# Design review: an antibody Fv against an N-acetyltransferase

The binder covers a surface of the N-acetyltransferase formed by the strand at its N-terminus, the neighboring strands and one side of a helix. Nonpolar side chains lie near the middle of this patch, and acidic residues line its edges.

Target sequence: MYLRPILPLDRDPLAHLVRRIENFNTSEVDIALELIDEAVQKKDQSSYKIIVALEPEGEEERILGYICFGKTPMTEHTYDLYWIAVDPERRGRGVGNQLLKAMEESLRHNGGRTIRVETSSRETYDGTLEFYTNTGFIMVGRIPKFYQENDDLIILCKTL

Starting Fv: VH: QVQLVQSGAEVKKPGSSVKVSCKVSGGTDDDYYINWVRQAPGQGLEWMGRIYLGWVLTNYAQKFQGRVTITADESTSTAYMELSSLRSEDTAVYYCAREDVYDNDIIWGQGTMVTVSS VL: DIQMTQSPSSLSASVGDRVTITCQASQDISNYLNWYQHKPGKAPNLLISDASNLQTGVPSRFSGSGSGTHFTFTISSLQPEDIATYYCQHERRGPSWTFGQGTKLEIK

Predicted complex (target, then binder):
Amino acid sequence: MYLRPILPLDRDPLAHLVRRIENFNTSEVDIALELIDEAVQKKDQSSYKIIVALEPEGEEERILGYICFGKTPMTEHTYDLYWIAVDPERRGRGVGNQLLKAMEESLRHNGGRTIRVETSSRETYDGTLEFYTNTGFIMVGRIPKFYQENDDLIILCKTL
Amino acid sequence: QVQLVQSGAEVKKPGSSVKVSCKVSGGTDDDYYINWVRQAPGQGLEWMGRIYLGWVLTNYAQKFQGRVTITADESTSTAYMELSSLRSEDTAVYYCAREDVYDNDIIWGQGTMVTVSS
Amino acid sequence: DIQMTQSPSSLSASVGDRVTITCQASQDISNYLNWYQHKPGKAPNLLISDASNLQTGVPSRFSGSGSGTHFTFTISSLQPEDIATYYCQHERRGPSWTFGQGTKLEIK
């Protein structure tokens, strides 16, 4: 397994991966693809940075997962983690942890000090919340009914 | 007219470390890799690793994992390769090579001779 | 890992001769194979990319062909300045560059 920045040729494989994420609804898939499309189209001018994890599969390469992040506007040292997704058929191999570690190393090099992530309180996101907690994120806020009646915004941060 | 200029030749003792620099001039963007390749006397070319200069994302050859560290300073457009725990078989000429992400252009530095002797 | 095996390891030829060097990959690498010329005291010089694409400024006597696992590099009429070691090199969509062991070319 190795990591690299996203390339235009990754767009369609990443779209296929995102559509297979079981807990993503149609709106979440559409938003994830919008960020992927901007990263591919605007390249180094994009506000969204994407690292892709890959491995050899026969004569080709297979995408195992990706992480999408960007600078938090109006801040000196804060970054948002927008999306992290691992191919459901490739889980349990540490892909998410390696993607996060690579993002953290890049952010430290660029003077980053804080990572903010926002997630849903829905039960379908319990695994996501556990991932952030187990990788050193701390819940710093909860906004009741932010998305809808039974769906709060959970805010977590990690200090680098 | 992109050019790569490497630091000068070095003589090192076994067990020490060496850090070779590679300054890129004349480029217009950060969307490139700096690759490091070495050649020991009487041997072929051997890839050691690379860094993506835009985000400082690295990849290493398995043989050098744990001994090589590749870093970059974007403000000076300079990449560095540090090889630790030097042995006599690490005596080689070390090259940096700029690989454009989108155009597959490759431009080489002049090479840096590193001699490891007791 | 993909291994690249060049043949021959060394070669001696006369000015004007046709020279052929082969490179065999341990796995199918499509056309993702480059050819380099390396002269002592100089940096490696890319001659041919993607099996057959001659780089700008490289003399037309140099050519390459092949795909999959078998590749050939040809100098149609050897010149005195072609004394060098020649390397095949693979770069697939992975991070690594893999070089053949090299072919040392000398003039008789």

Binder residues carry H: for the heavy chain or L: for the light chain, and target residues have no prefix. Numbering runs sequentially along each chain and follows no antibody scheme. All structures and effects on binding are computed predictions, not measurements. Each trial is compared with the reference, the best design up to that point.

## CDR-H2 along the N-terminal strand

Trial 1 swaps L to M at position H:57 and N to F at position H:59. Placed in the starting design, the pair shifts predicted binding very unfavorably. In the reference, H:L57 rests against R4, P5 and I51, while H:N59 grazes Y2 and L3. The variant cannot be placed reliably on the target. A phenyl ring may crowd the strand, or flexible methionine may fit less well than leucine, but the two effects cannot be separated.

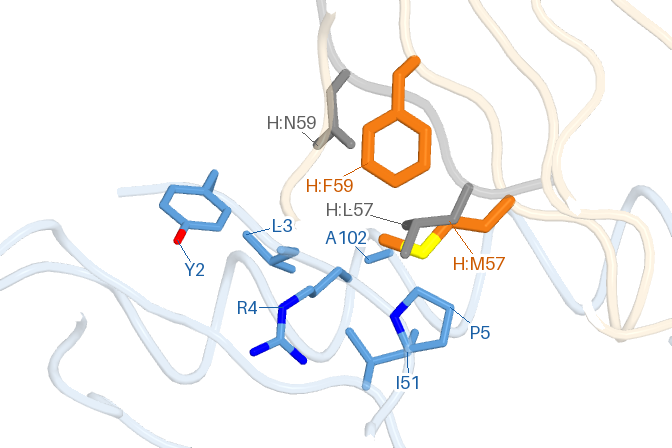
L to M at H:57 and N to F at H:59 near Y2, L3, R4, P5 and I51, with old side chains gray, new ones orange and target residues blue. The close-ups each come from a single predicted structure, whose polar contacts are dashed; the text counts only contacts that most of the models share.

## The light chain at the acidic edge

Trial 2 evaluates V to L at position H:56 with R to K at position L:93, which together hurt predicted binding. Either residue at H:56 lies against H109. L:R93 only brushes E61, whereas L:K93 meets E59 and hydrogen-bonds to its backbone. Elsewhere, H:L57 trades P5 for A102, and H:D29 comes close to the similarly charged D44. These shifts may outweigh the new hydrogen bond.

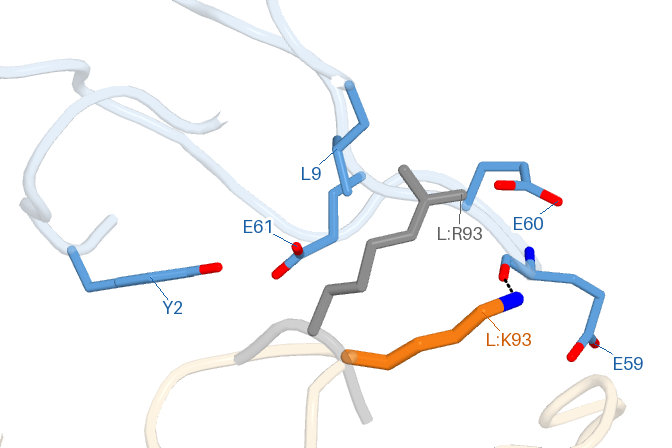
R to K at L:93, with E59, E60 and E61.

In trial 3, the complex bearing L to V at position H:53 and R to L at position L:93 is predicted to be tighter than the reference complex. L:L93 settles against E59 and E60, plausibly using the nonpolar stems of these glutamates. Neither residue at H:53 keeps a steady contact, but the backbone of neighboring H:G54 gains a hydrogen bond to N110. Either swap could be responsible, and both are carried forward.

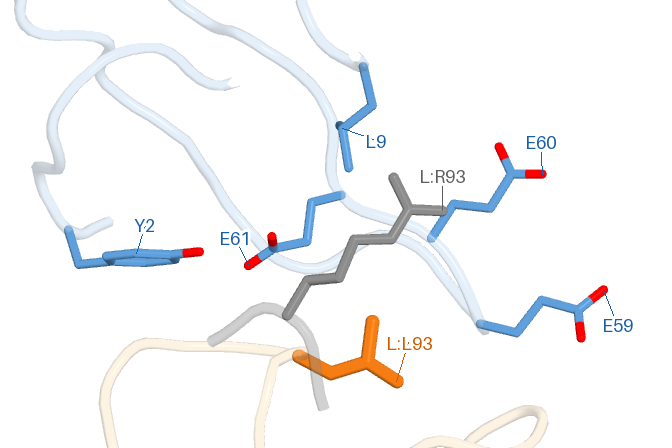
R to L at L:93, with E59, E60 and E61.

The trial 4 variant, with L to F at position L:93 and G to A at position L:94, is predicted to bind less strongly. L:F93 lies on E61 instead of E59 and E60. L:A94 only skims Y2 and E61, losing the backbone hydrogen bond that glycine makes to E61. Glycine allows backbone angles that other residues resist, so even a methyl group may reshape this loop, though the bulkier ring could do so too.

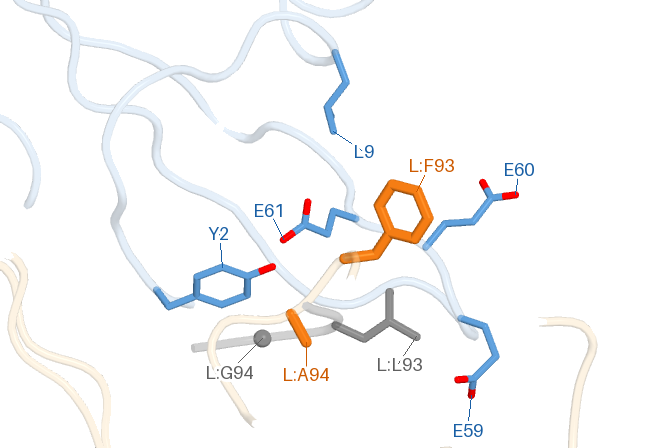
L to F at L:93 and G to A at L:94, with Y2, E59, E60 and E61.

Trial 5 puts D to N at position L:28 and G to K at position L:94 into the reference, shifting modelled binding sharply for the worse. On paper both suit an acidic edge, since one removes a negative charge near E59 and the other adds a positive charge near E61. Yet no dependable binding mode emerges. Losing the glycine whose backbone bonds to E61 is one possible cause.

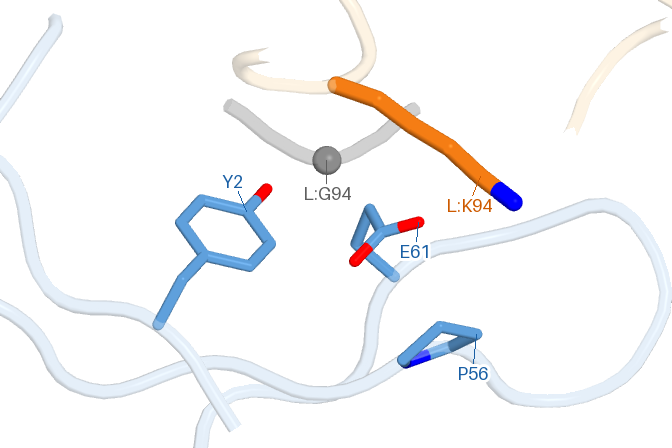
G to K at L:94, with Y2, P56 and E61.

## The heavy chain across the strands and helix

Trial 6 tests L to R at position H:57 with V to P at position H:101, which badly hurt computed binding. In the reference, H:L57 covers L3, R4 and P5, and H:V101 just reaches L7. The variant's position is too uncertain to assign contacts. Arginine might be repelled by R4, and proline might distort CDR-H3.

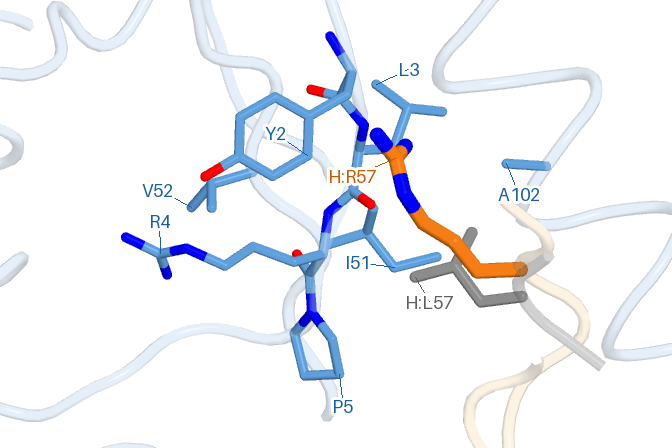
L to R at H:57, overlaid on the reference pose, with L3, R4, P5 and I51.

In trial 7, the complex with V to N at position H:56 is expected to be tighter than that of the reference. Asparagine sits against H109 as valine does, and H:V101 now rests more fully on L7. A small polar amide may be a better neighbor for histidine, but the contacts show no new hydrogen bond and explain little of the gain. H:N56 joins the reference.

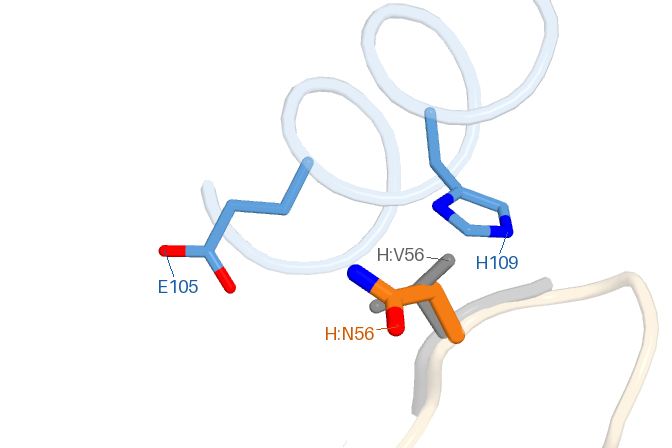
V to N at H:56, with E105 and H109.

The trial 8 variant, with N to L at position H:56 and R to S at position L:92, is expected to bind far less strongly. It replaces the asparagine on H109 and an arginine at the fringe of E61, and it has no reliable placement. Leucine at H:56 also appears in trial 2, which suggests a poor fit there, but it is not tested alone. Removing a positive charge near E61 may matter as well.

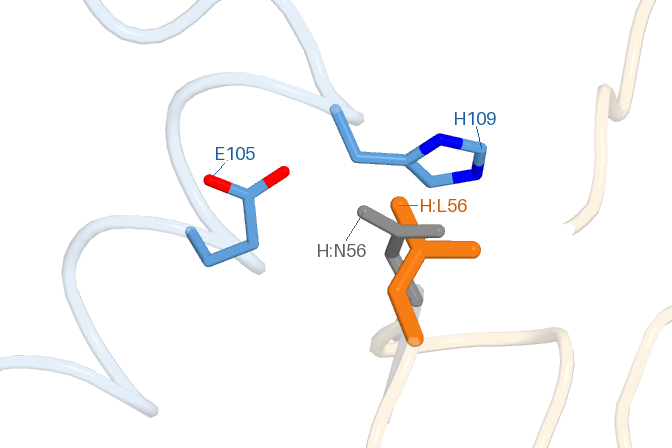
N to L at H:56, with E105 and H109.

Trial 9 introduces L to F at position H:57 and V to W at position H:101, with a large unfavorable shift in predicted binding. The original side chains already fit against the target, H:L57 on L3, R4 and P5 and H:V101 on L7. The rings may be too large for these spaces, although the variant yields no trustworthy contacts to check.

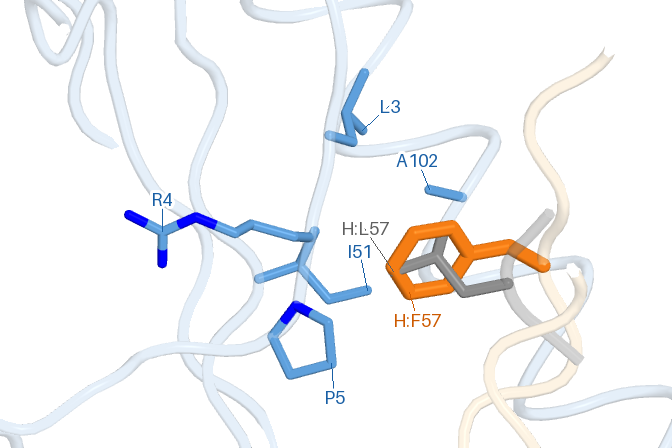
L to F at H:57, with L3, R4, P5 and I51.

## The CDR3 loops

Trial 10 assesses Y to I at position H:102 with G to Y at position L:94, which greatly hurt expected binding. H:Y102 lies against P8 and K43, where a flat ring suits the proline and the lysine's carbon chain. Isoleucine offers less surface, and tyrosine at L:94 may disturb the backbone bond to E61. Both readings are tentative because the variant's pose is unresolved.

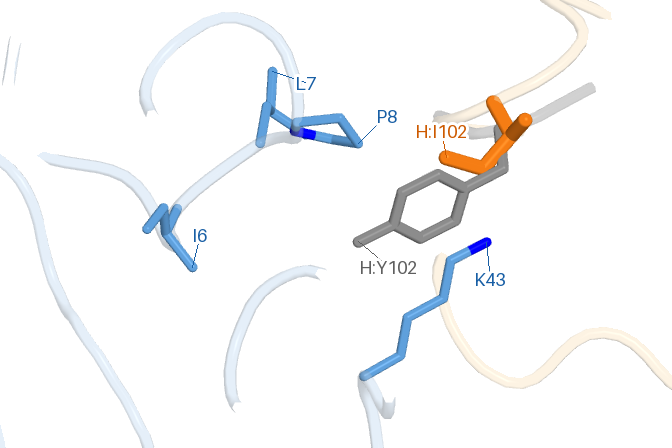
Y to I at H:102, with I6, L7, P8 and K43.

In trial 11, the complex bearing G to E at position L:94 and P to K at position L:95 is modelled as much looser. L:E94 contacts L7, and the backbone bond to E61 is gone, while L:K95 keeps proline's contact with Y2. Farther away, H:V101 leaves L7 and framework residue H:E74 loses its hydrogen bond to H109. Replacing the glycine-proline pair may change the loop's shape enough to reseat the whole Fv.

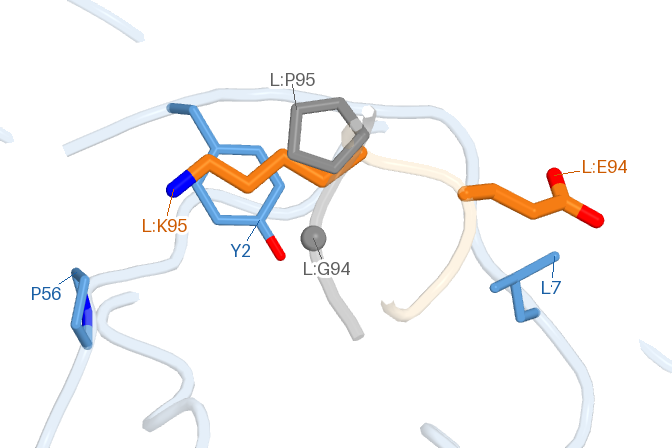
G to E at L:94 and P to K at L:95, with the reference overlaid on the variant's pose, near Y2, L7 and P56.

## The tip of CDR-H2 and the patch around I51

The trial 12 variant, with W to M at position H:55 and L to D at position H:57, is predicted to bind much more weakly. In the reference, H:W55 spans P5, K49, I50 and I51, and its backbone bonds to S106. No convincing pose is found for the variant. Aspartate is costly to strip of water, so it may be a poor substitute for leucine against L3, R4 and P5.

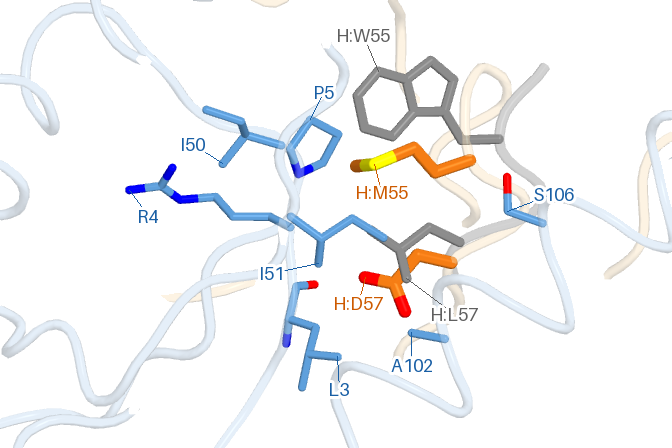
W to M at H:55 and L to D at H:57, overlaid on the reference pose, with R4, P5, I50, I51 and S106.

Trial 13 places D to S at position H:29 and W to L at position H:55 in the reference, shifting predicted binding favorably. H:D29 has no stable contact, whereas H:S29 hydrogen-bonds to D44, and H:D31 gains a bond to the D44 backbone. H:L55 keeps K49, I51 and the backbone bond to S106, exchanging P5 and I50 for F69. The gain comes although H:G54 loses N110, H:L57 loses P5 and H:V101 loses L7. Less negative charge near D44 or a better fit at H:55 could account for it, and both swaps are kept.

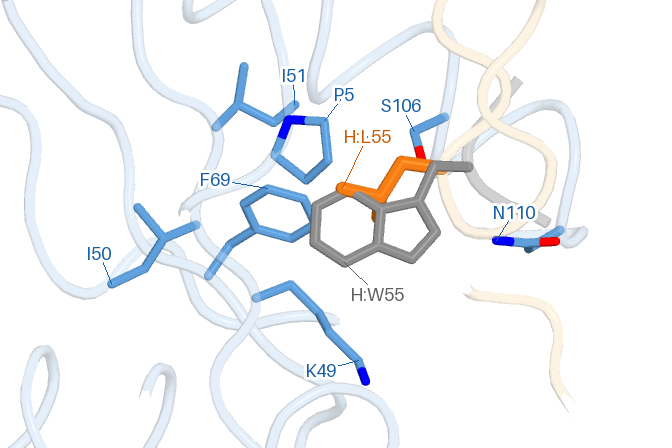
W to L at H:55, with P5, K49, I50, I51, F69 and S106.

Trial 14 evaluates L to I at position H:57, which neither clearly helps nor hurts predicted binding. Isoleucine adds L3 and P5 to leucine's contacts with R4 and I51, while H:L55 slips off F69. These changes may cancel, and the reference keeps leucine.

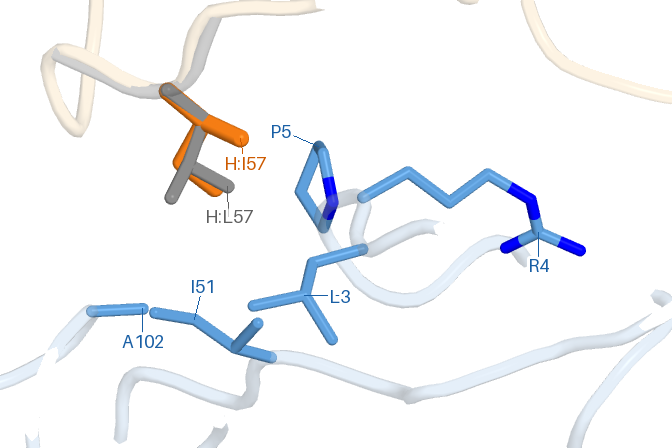
L to I at H:57, with L3, R4, P5 and I51.

In trial 15, the complex with L to G at position H:55 is predicted to be far looser. Glycine gives up the packing against K49, I51 and F69 and the backbone bond to S106, making only glancing contact with A102, E105 and S106. Some new contacts form elsewhere, but H:D31 and H:N59 lose their bonds to the backbones of D44 and L3. This single swap suggests that the H:55 side chain anchors the heavy chain, and leucine stays.

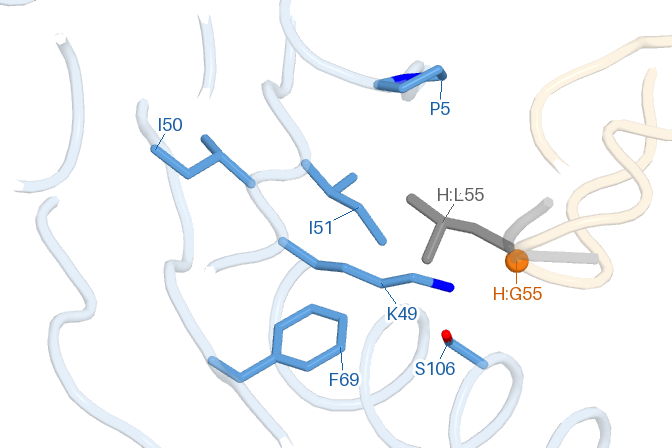
L to G at H:55, with K49, I51, F69 and S106.

## The whole interface

The best design is the trial 13 variant, predicted to bind far better than the start. It carries D to S at H:29, L to V at H:53, W to L at H:55, V to N at H:56 and R to L at L:93.

Final Fv: VH: QVQLVQSGAEVKKPGSSVKVSCKVSGGTSDDYYINWVRQAPGQGLEWMGRIYVGLNLTNYAQKFQGRVTITADESTSTAYMELSSLRSEDTAVYYCAREDVYDNDIIWGQGTMVTVSS VL: DIQMTQSPSSLSASVGDRVTITCQASQDISNYLNWYQHKPGKAPNLLISDASNLQTGVPSRFSGSGSGTHFTFTISSLQPEDIATYYCQHERLGPSWTFGQGTKLEIK

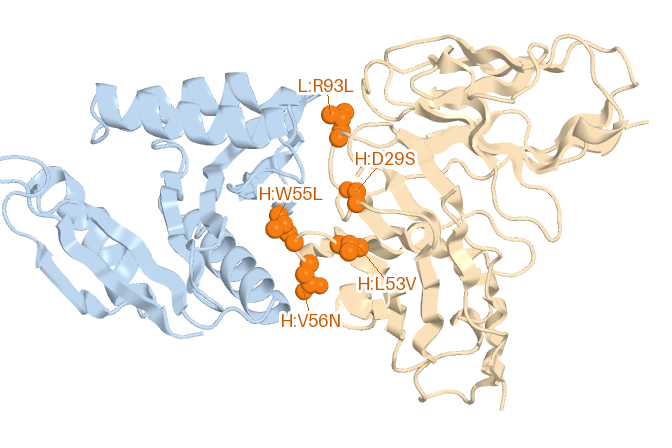
The final complex, with the target pale blue, the binder pale orange and side chains that differ from the start as orange spheres.

The predictions favor a nonpolar anchor at H:55 against K49, I51 and F69, where leucine is large enough, and leucine or isoleucine at H:57 beside R4 and I51. Around this center they favor small polar residues: asparagine at H:56 by H109 and serine at H:29 by D44. At the acidic edge they favor leucine at L:93, followed by L:G94, whose backbone bonds to E61. Serine and both new leucines arrive in paired swaps, so their individual benefits are uncertain. The favored design also keeps L:P95 on Y2 and the ring of H:Y102 on P8 and K43.

The clearest thing to avoid is removing the H:55 side chain. On the weaker evidence of paired swaps, the predictions also disfavor charged or aromatic residues at H:57, leucine at H:56, proline or tryptophan at H:101, and every tested replacement of L:G94.